Editing a minibinder against a DALR anticodon-binding domain

A helical proline, flanked by a tyrosine and a leucine, marked the site on the target, the DALR anticodon-binding domain-containing protein from Halocatena marina. The binder was a 73-residue minibinder of helices and strands. All structures and changes in binding described here were computed rather than measured.

Target sequence: MEQATALDGDTGPYVQYAATRGVNILRKADSDVPDSSDVTTQPLNEYDHQLAVQLARYPLVLQRCEERYDPAPLAQYLLDLAKSFNKFYHENRVLDAAKARERRLILVAATVHVFESAFEITGIPMLEQM

Starting binder: MSKKEKYKSPYGKKFMKRLRKQAKKLGVDKVLKDPNYHYTLKGPDKGDLIIINVKIDKDGLIELEVEKVDKDN

The predicted pose of the binder on its target:
Amino acid sequence: MEQATALDGDTGPYVQYAATRGVNILRKADSDVPDSSDVTTQPLNEYDHQLAVQLARYPLVLQRCEERYDPAPLAQYLLDLAKSFNKFYHENRVLDAAKARERRLILVAATVHVFESAFEITGIPMLEQM
Amino acid sequence: MSKKEKYKSPYGKKFMKRLRKQAKKLGVDKVLKDPNYHYTLKGPDKGDLIIINVKIDKDGLIELEVEKVDKDN
């Protein structure tokens, strides 16, 4: 069966787990939200950059789905985003990142909001935190 | 195309309606026409915005800026 909008098999839970991980990071960081509007936005390393690239693709992916009348590009994108986020998370420190913490929390927040937007489109529920 | 089944027909209308709603919120039509394109997501706090600025040069190199602004009023 295709991986269209259902994200069946192991793909669906994988994407949902990644999104929940992002939500939990933000919840845990709640008391340390950056209070400066002059946050540096440059990529810090290759893992920060590859995640940022995926975030930049989201409008293009929505355009593709609309042009093709086809949910498959969004389903594949969610898998790619989840993989990129997990690699970013595993290869970086976020809450313990000292100077990079603020910029990485912004990347986490952007990732979570893209997941939320895409989950609203696809009907995939955001899992409750534990 | 490849593997159509009757079971997938409900996705077309509801999926597309939700897709167009999200695309409109992001400004996809305007975003993708602008060579200095950017789009906006909600920030971690109510009223905050995250702006993703994308610049693609003639060689396909992507330059990104991700910034948070307090947008509420």

Each round edited the binder and compared it with the baseline, the best design up to that point.

After Arg18Glu and Leu41Phe, the predicted affinity was lower, and neither was kept. Arg18, in the first helix, had rested on target Ile121, and Leu41, in the third, on target Ala110, His113 and Val114. The variant could not be placed reliably, leaving open whether the reversed charge or the bulkier ring was responsible.

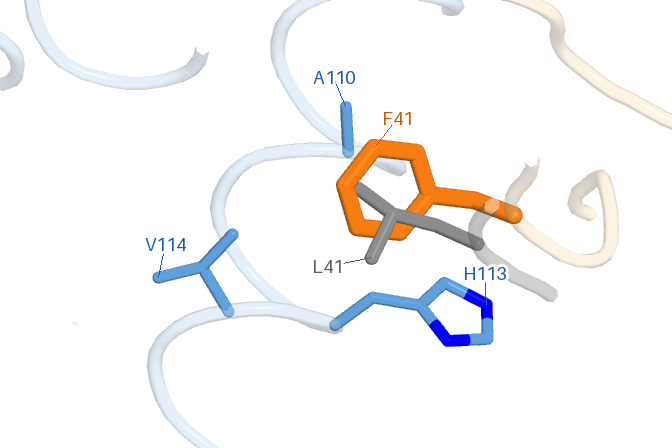
Leu41Phe beside target Ala110, His113 and Val114, with the old side chain gray, the new one orange and target residues blue. Each close-up shows one of several predicted models, with close polar atoms joined by dashes; a bond that most other predictions lack is treated as absent in the text.

The Phe15Tyr variant seemed, in the model, to bind less strongly than the baseline and was dropped. Phe15, in the first helix, had nestled among target Pro71, Leu74, Ile121 and Thr122. No dependable complex emerged with tyrosine, perhaps because this largely nonpolar patch accommodated a hydroxyl poorly.

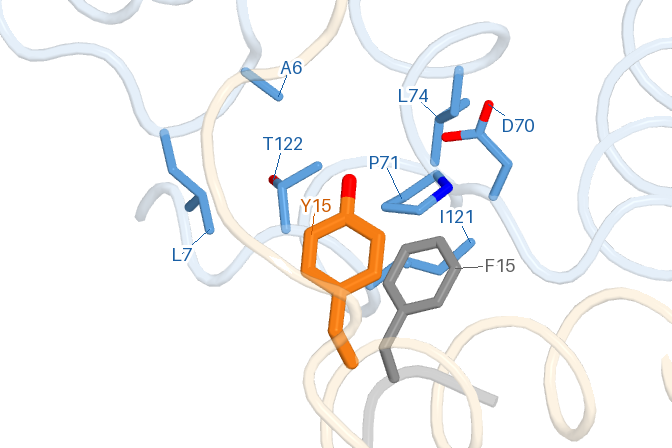
Phe15Tyr with target residues including Pro71, Leu74, Ile121 and Thr122.

Our calculations indicated that Asn53Gly with Ile62Leu favored complex formation, and both entered the baseline. Neither new strand residue held a consistent contact, though Ile62 had grazed target His49 and Val53. Elsewhere, binder Tyr37 reached target Pro59, binder Tyr39 and Ile52 reached target Leu55, and binder Asp29 no longer sat near the like-charged target Glu66. Some other packing was lost, but any benefit appeared indirect.

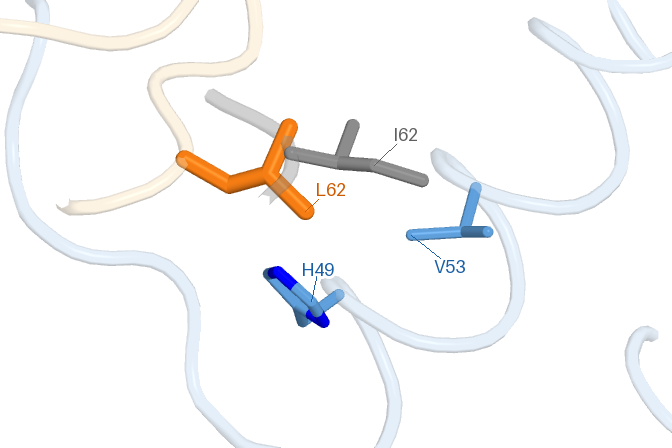
Ile62Leu beside target His49 and Val53.

With Lys4Val and Ile50Leu, the computed affinity fell sharply, so the baseline stood. Loop residue Lys4 had no regular partner, while Ile50, in the first strand, had lain against target Ile106, Ala109 and Ala110. The variant's placement was uncertain. Isoleucine's branching may have suited the strand better, but the edits were not separated.

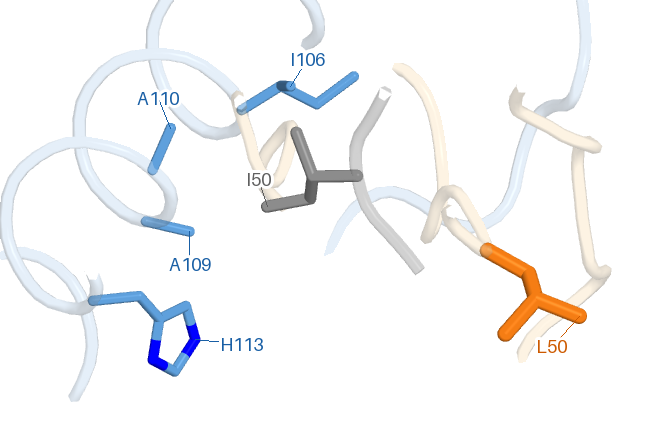
Ile50Leu laid onto the earlier pose, near target Ile106, Ala109, Ala110 and His113.

The Tyr39Trp variant was predicted to bind far less strongly and was set aside. Tyr39, in the third helix, had hydrogen-bonded to the backbone of target Leu55 and leaned on Leu55 and Pro59. Tryptophan, which gave no trustworthy pose, lacks the hydroxyl and may have been too large.

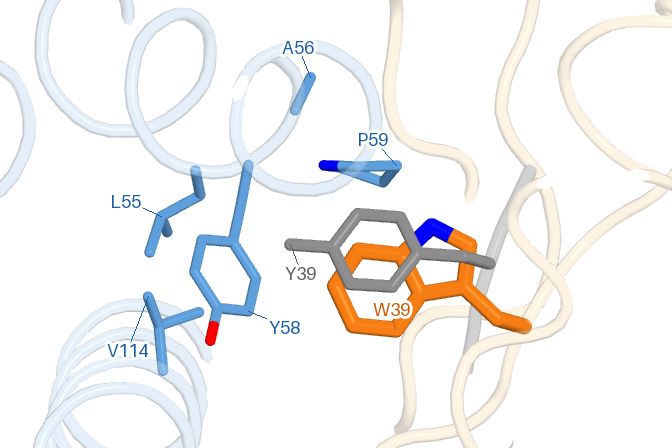
Tyr39Trp among target Leu55, Ala56, Tyr58, Pro59 and Val114.

Calculations indicated that Tyr37Met disfavored complex formation, and tyrosine stayed. From the third helix, Tyr37 had hydrogen-bonded to the backbone of target Ala56 and covered Ala56, Pro59 and Leu60. Methionine retained only Leu60, suggesting that a flexible nonpolar chain could not replace a ring and its hydroxyl.

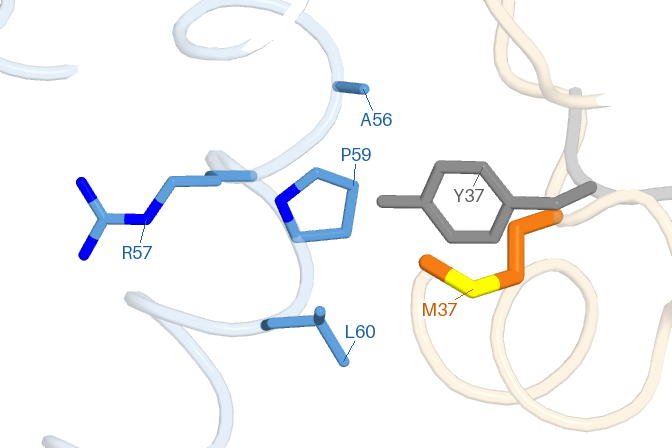
Tyr37Met beside target Ala56, Arg57, Pro59 and Leu60.

After Val31Glu and Glu67Val, the predicted affinity was much lower, and both were discarded. Val31, in the second helix, had touched target Pro59, while Glu67, in the second strand, only brushed target Ile106. No reliable complex was obtained. Losing nonpolar cover on the proline was a plausible but unisolated cause.

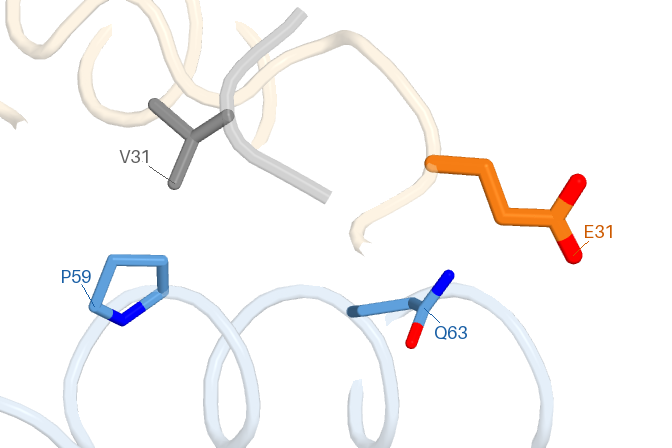
Val31Glu laid onto the earlier pose, near target Pro59 and Gln63.

The Ile52Gly variant appeared in the model to bind less strongly and was not retained. Ile52 had met target Leu55 and Ala56 from the first strand. The variant had no well-defined placement. Glycine removes the side chain entirely and may have loosened the strand.

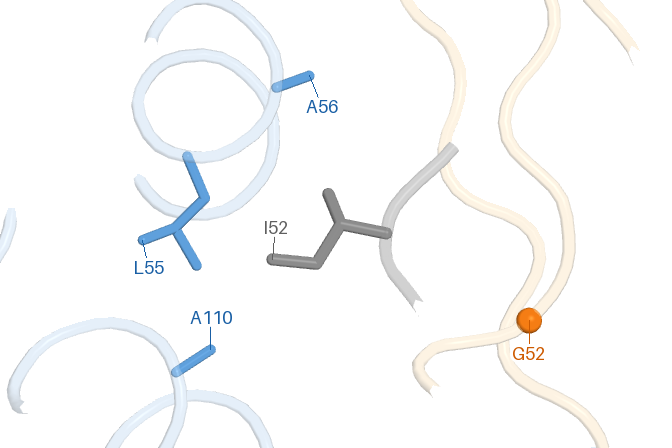
Ile52Gly laid onto the earlier pose, near target Leu55, Ala56 and Ala110.

Our calculations showed Pro10Lys with Ile50Glu disfavoring the complex, leaving the baseline unchanged. Position 10, in the first helix, had no lasting contact either way. Glu50 gave up isoleucine's contacts with target Ile106, Ala109 and Ala110, and the binder moved. That nonpolar patch probably offered little to a carboxylate, though Lys10 could also have mattered.

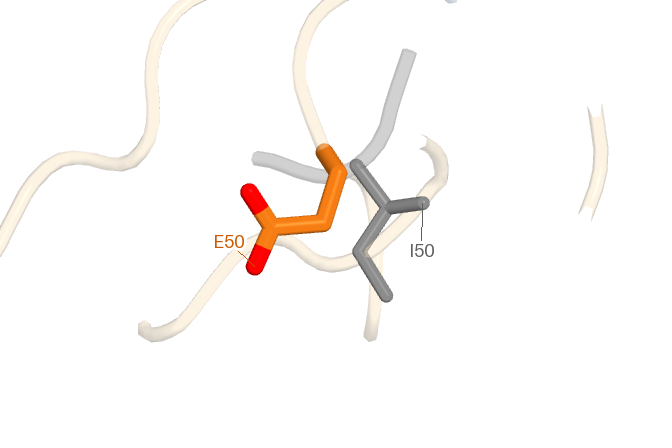
Ile50Glu, with the old binder laid onto the new pose and no target residue close enough to draw.

Following Gln22Asn and Leu64Glu, the computed affinity dropped steeply, and neither was adopted. Gln22, in the first helix, had hydrogen-bonded to target Ser117 and Glu120 and touched Ile121. Leu64, in the second strand, had rested on target His49, Ala52 and Val53. The variant gave no credible pose. A charge against that mostly nonpolar surface may have been costly, but the shorter amide was not tested alone.

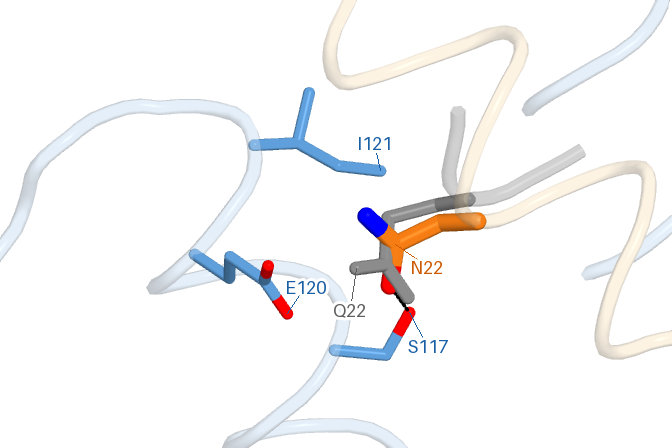
Gln22Asn beside target Ser117, Glu120 and Ile121.

The variant with Val28Met and Val66Leu was predicted to bind much less strongly and was abandoned. Val28, in the second helix, had contacted target Pro59, and Val66, in the second strand, target Leu107. Both replacements were nonpolar but longer, so crowding was possible, although the model was too uncertain to show it.

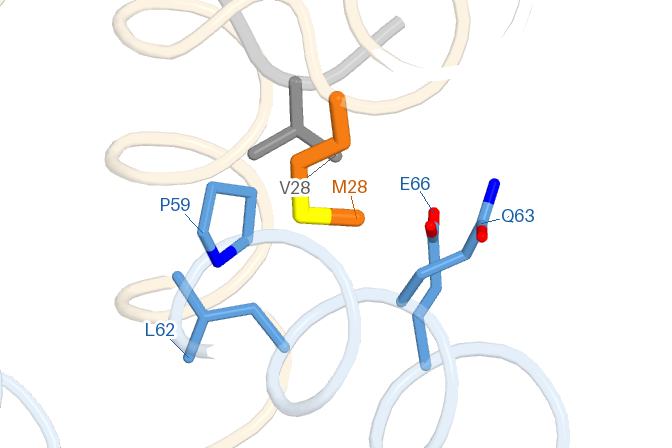
Val28Met among target Pro59, Leu62, Gln63 and Glu66.

Calculations indicated that Arg18Met with Leu64Ser was about neutral toward complex formation, and the baseline remained. Met18 kept target Ile121 and added Glu120. Ser64 lost target His49 but stayed against Ala52 and Val53, hydrogen-bonding to the Val53 backbone. Both positions seemed to tolerate these uncharged replacements, whereas each had received glutamate in a pair predicted to bind more weakly.

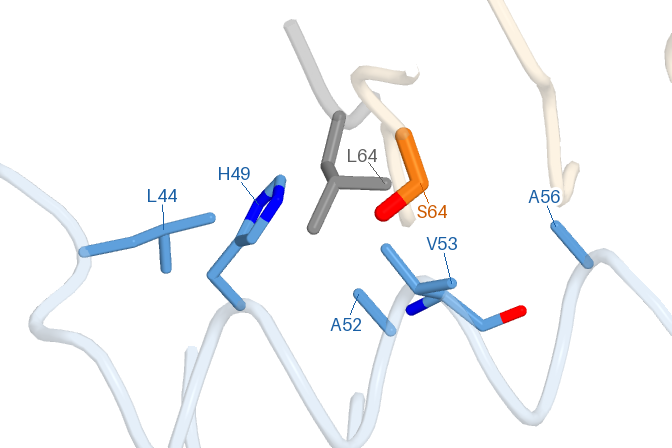
Leu64Ser with target Leu44, His49, Ala52, Val53 and Ala56.

After Ile52Val, the predicted affinity was higher, and the edit joined the baseline. The binder repositioned, and Val52 only skimmed target Leu44 and Ala52 instead of resting on Leu55 and Ala56. Binder Leu32 traded target Leu60 for Pro59, and binder Tyr39 lost its hold on target Leu55. These contacts did not explain the gain. Unlike glycine, valine may have preserved the strand while allowing a different fit.

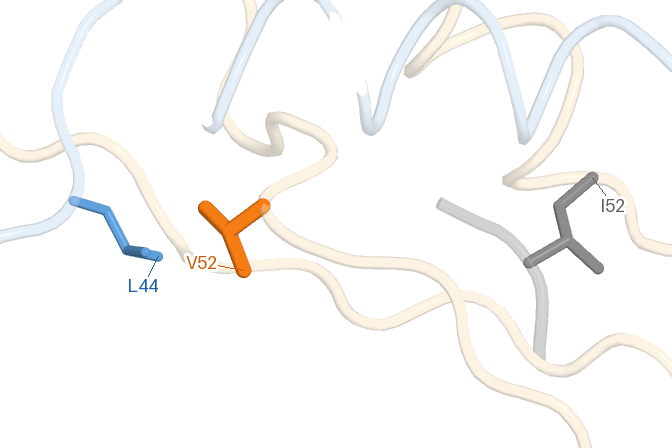
Ile52Val near target Leu44, with the old binder laid onto the new pose.

The variant with Tyr7Phe and Ile56Leu probably bound less strongly, by prediction, and was not kept. Loop residue Phe7 retained target Tyr69 and added Pro71, but Leu56, in the first strand, lost isoleucine's contact with target His113 as the binder shifted. New first-helix contacts with target Thr122 apparently did not compensate.

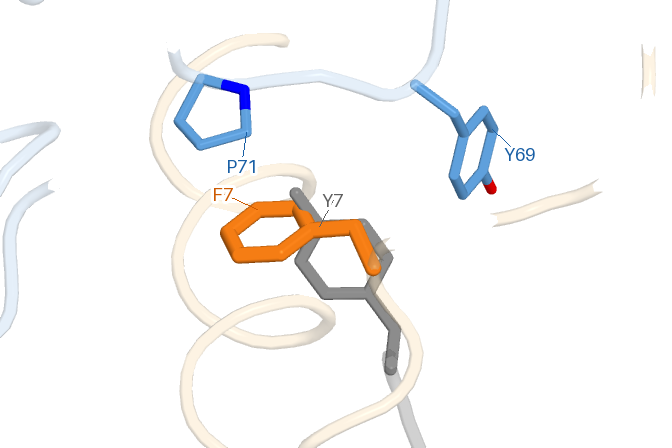
Tyr7Phe near target Tyr69 and Pro71, with the old binder laid onto the new pose.

Our calculations indicated that Ile56Lys disfavored complex formation, so isoleucine remained. Lysine also lost target His113, and the binder moved again, although its Tyr39 regained target Leu55. Together with the leucine result, this hinted that isoleucine's branched shape helped seat the strand.

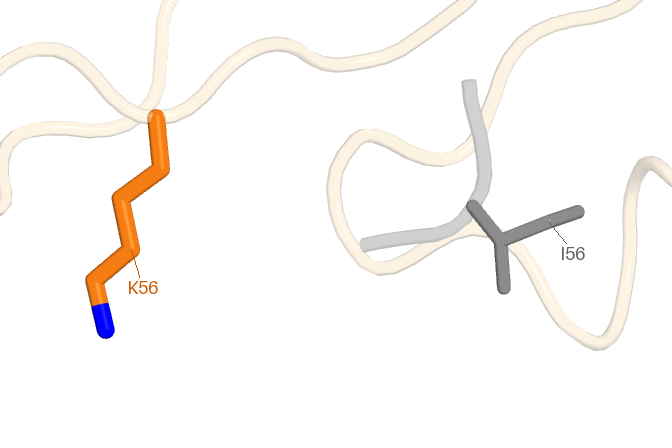
Ile56Lys, with the old binder laid onto the new pose and no target residue within drawing range.

With Gly12Leu and Pro44Ile, the predicted affinity was much higher, and both were carried forward. Neither original residue had held a consistent contact. Leu12, in the first helix, now lay against target Tyr69 and Pro71, while Ile44, in the third, lightly touched target His49 and Val53. Binder Leu32 and Tyr37 reached target Leu60, and binder Asp45 formed a salt bridge with target Arg57. Added nonpolar burial and steadier helices were both plausible, and neither edit could be credited alone.

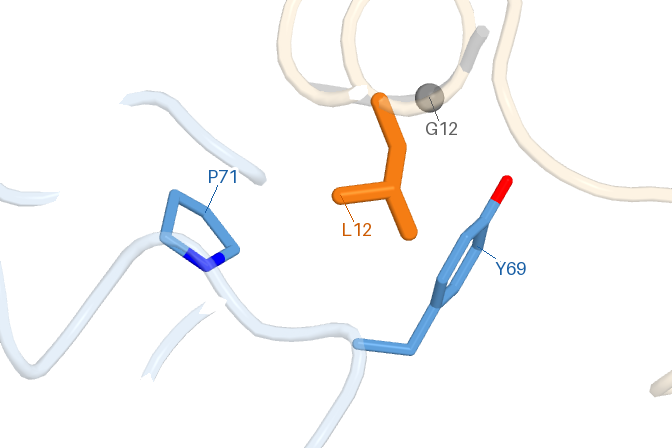
Gly12Leu beside target Tyr69 and Pro71.

The variant with Tyr11Pro and Leu32Phe was modelled to bind about as strongly as the baseline and was not adopted. Pro11 lost the tyrosine's hydrogen bond to the target Thr122 backbone, but binder Tyr7 took it over, possibly offsetting the loss. Phe32, in the second helix, kept target Leu60 and Gln63 but left Pro59.

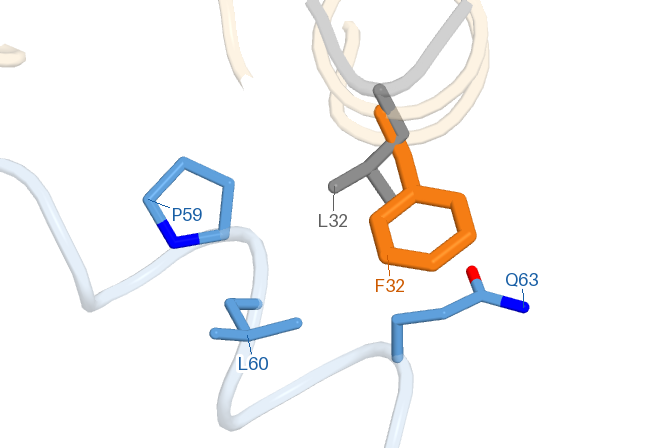
Leu32Phe beside target Pro59, Leu60 and Gln63.

Calculations found Arg20Met with Gln22Thr roughly neutral, and the baseline held. In the first helix, Met20 replaced a salt bridge to target Glu66 with simple packing, and Thr22 kept target Ile121 but lost the hydrogen bond to Ser117. Neither polar link appeared essential, perhaps because water competes for such partners.

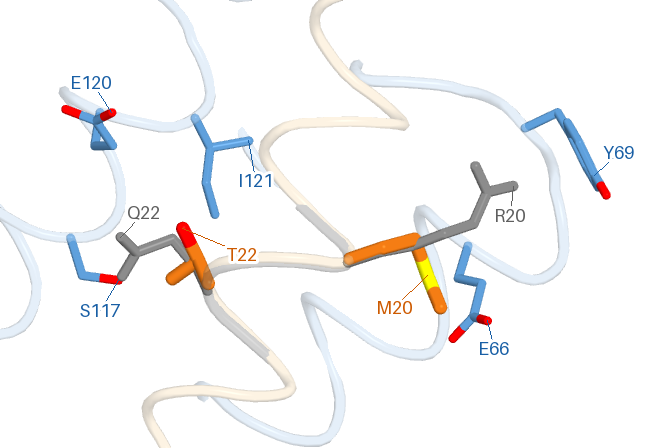
Gln22Thr and Arg20Met with target Glu66, Tyr69, Ser117, Glu120 and Ile121.

After Val31Gly and Leu62Arg, the computed affinity was far lower, and both were rejected. Gly31 exchanged contact with target Pro59 for a hydrogen bond from its backbone to target Gln63. Leu62 had by now settled among target Ala52, Leu55, Leu107 and Ala110, and arginine engaged none of them. The binder shifted, and its Tyr37 lost target Ala56, Pro59 and Leu60. A long charged chain probably suited that nonpolar patch poorly, though glycine may have contributed.

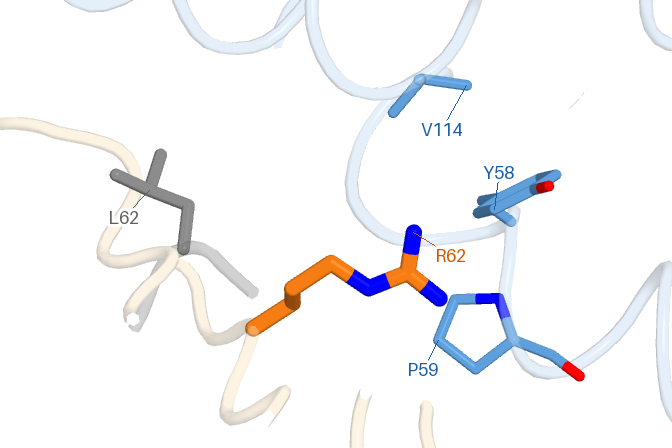
Leu62Arg with target Tyr58, Pro59 and Val114, the old binder laid onto the new pose.

The best design carried Gly12Leu, Pro44Ile, Ile52Val, Asn53Gly and Ile62Leu. It was predicted to bind far more strongly than the starting binder, with a confidently modelled interface.

Final binder: MSKKEKYKSPYLKKFMKRLRKQAKKLGVDKVLKDPNYHYTLKGIDKGDLIIVGVKIDKDGLLELEVEKVDKDN

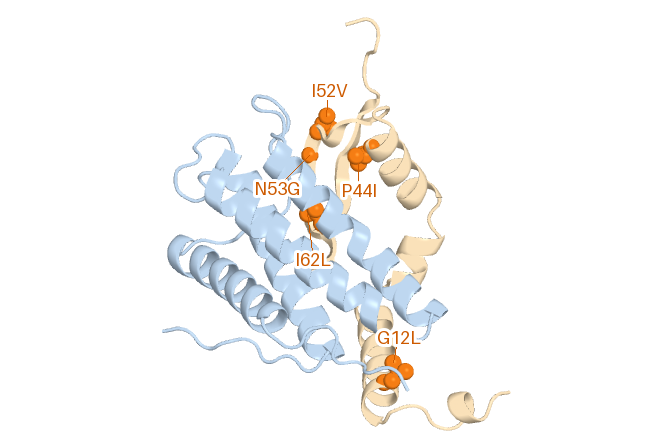
The whole final complex, with the target pale blue, the binder pale orange and side chains that differ from the start as orange spheres.

Overall, the predictions favored nonpolar cover on three target patches. Around target Tyr69, Pro71, Leu74 and Ile121, the binder used Leu12, Phe15 and Leu19, with phenylalanine preferred to tyrosine. Around target Pro59 and Leu60, it used compact Val28 and Val31, Leu32, and Tyr37, whose hydroxyl could reach the Ala56 backbone. Binder Leu62 covered target Ala52, Leu55, Leu107 and Ala110. The first strand favored branched side chains, valine at 52 and isoleucine at 56, and finally made backbone hydrogen bonds with target Asp35 and Ser37.

Binder positions 11, 18, 20, 22, 32 and 64 tolerated some paired substitutions. The predictions argued against tryptophan at 39, methionine at 37, glycine at 52 and lysine at 56. Less directly, since the edits came in pairs, they argued against placing charges or longer side chains where compact nonpolar residues already fitted the target.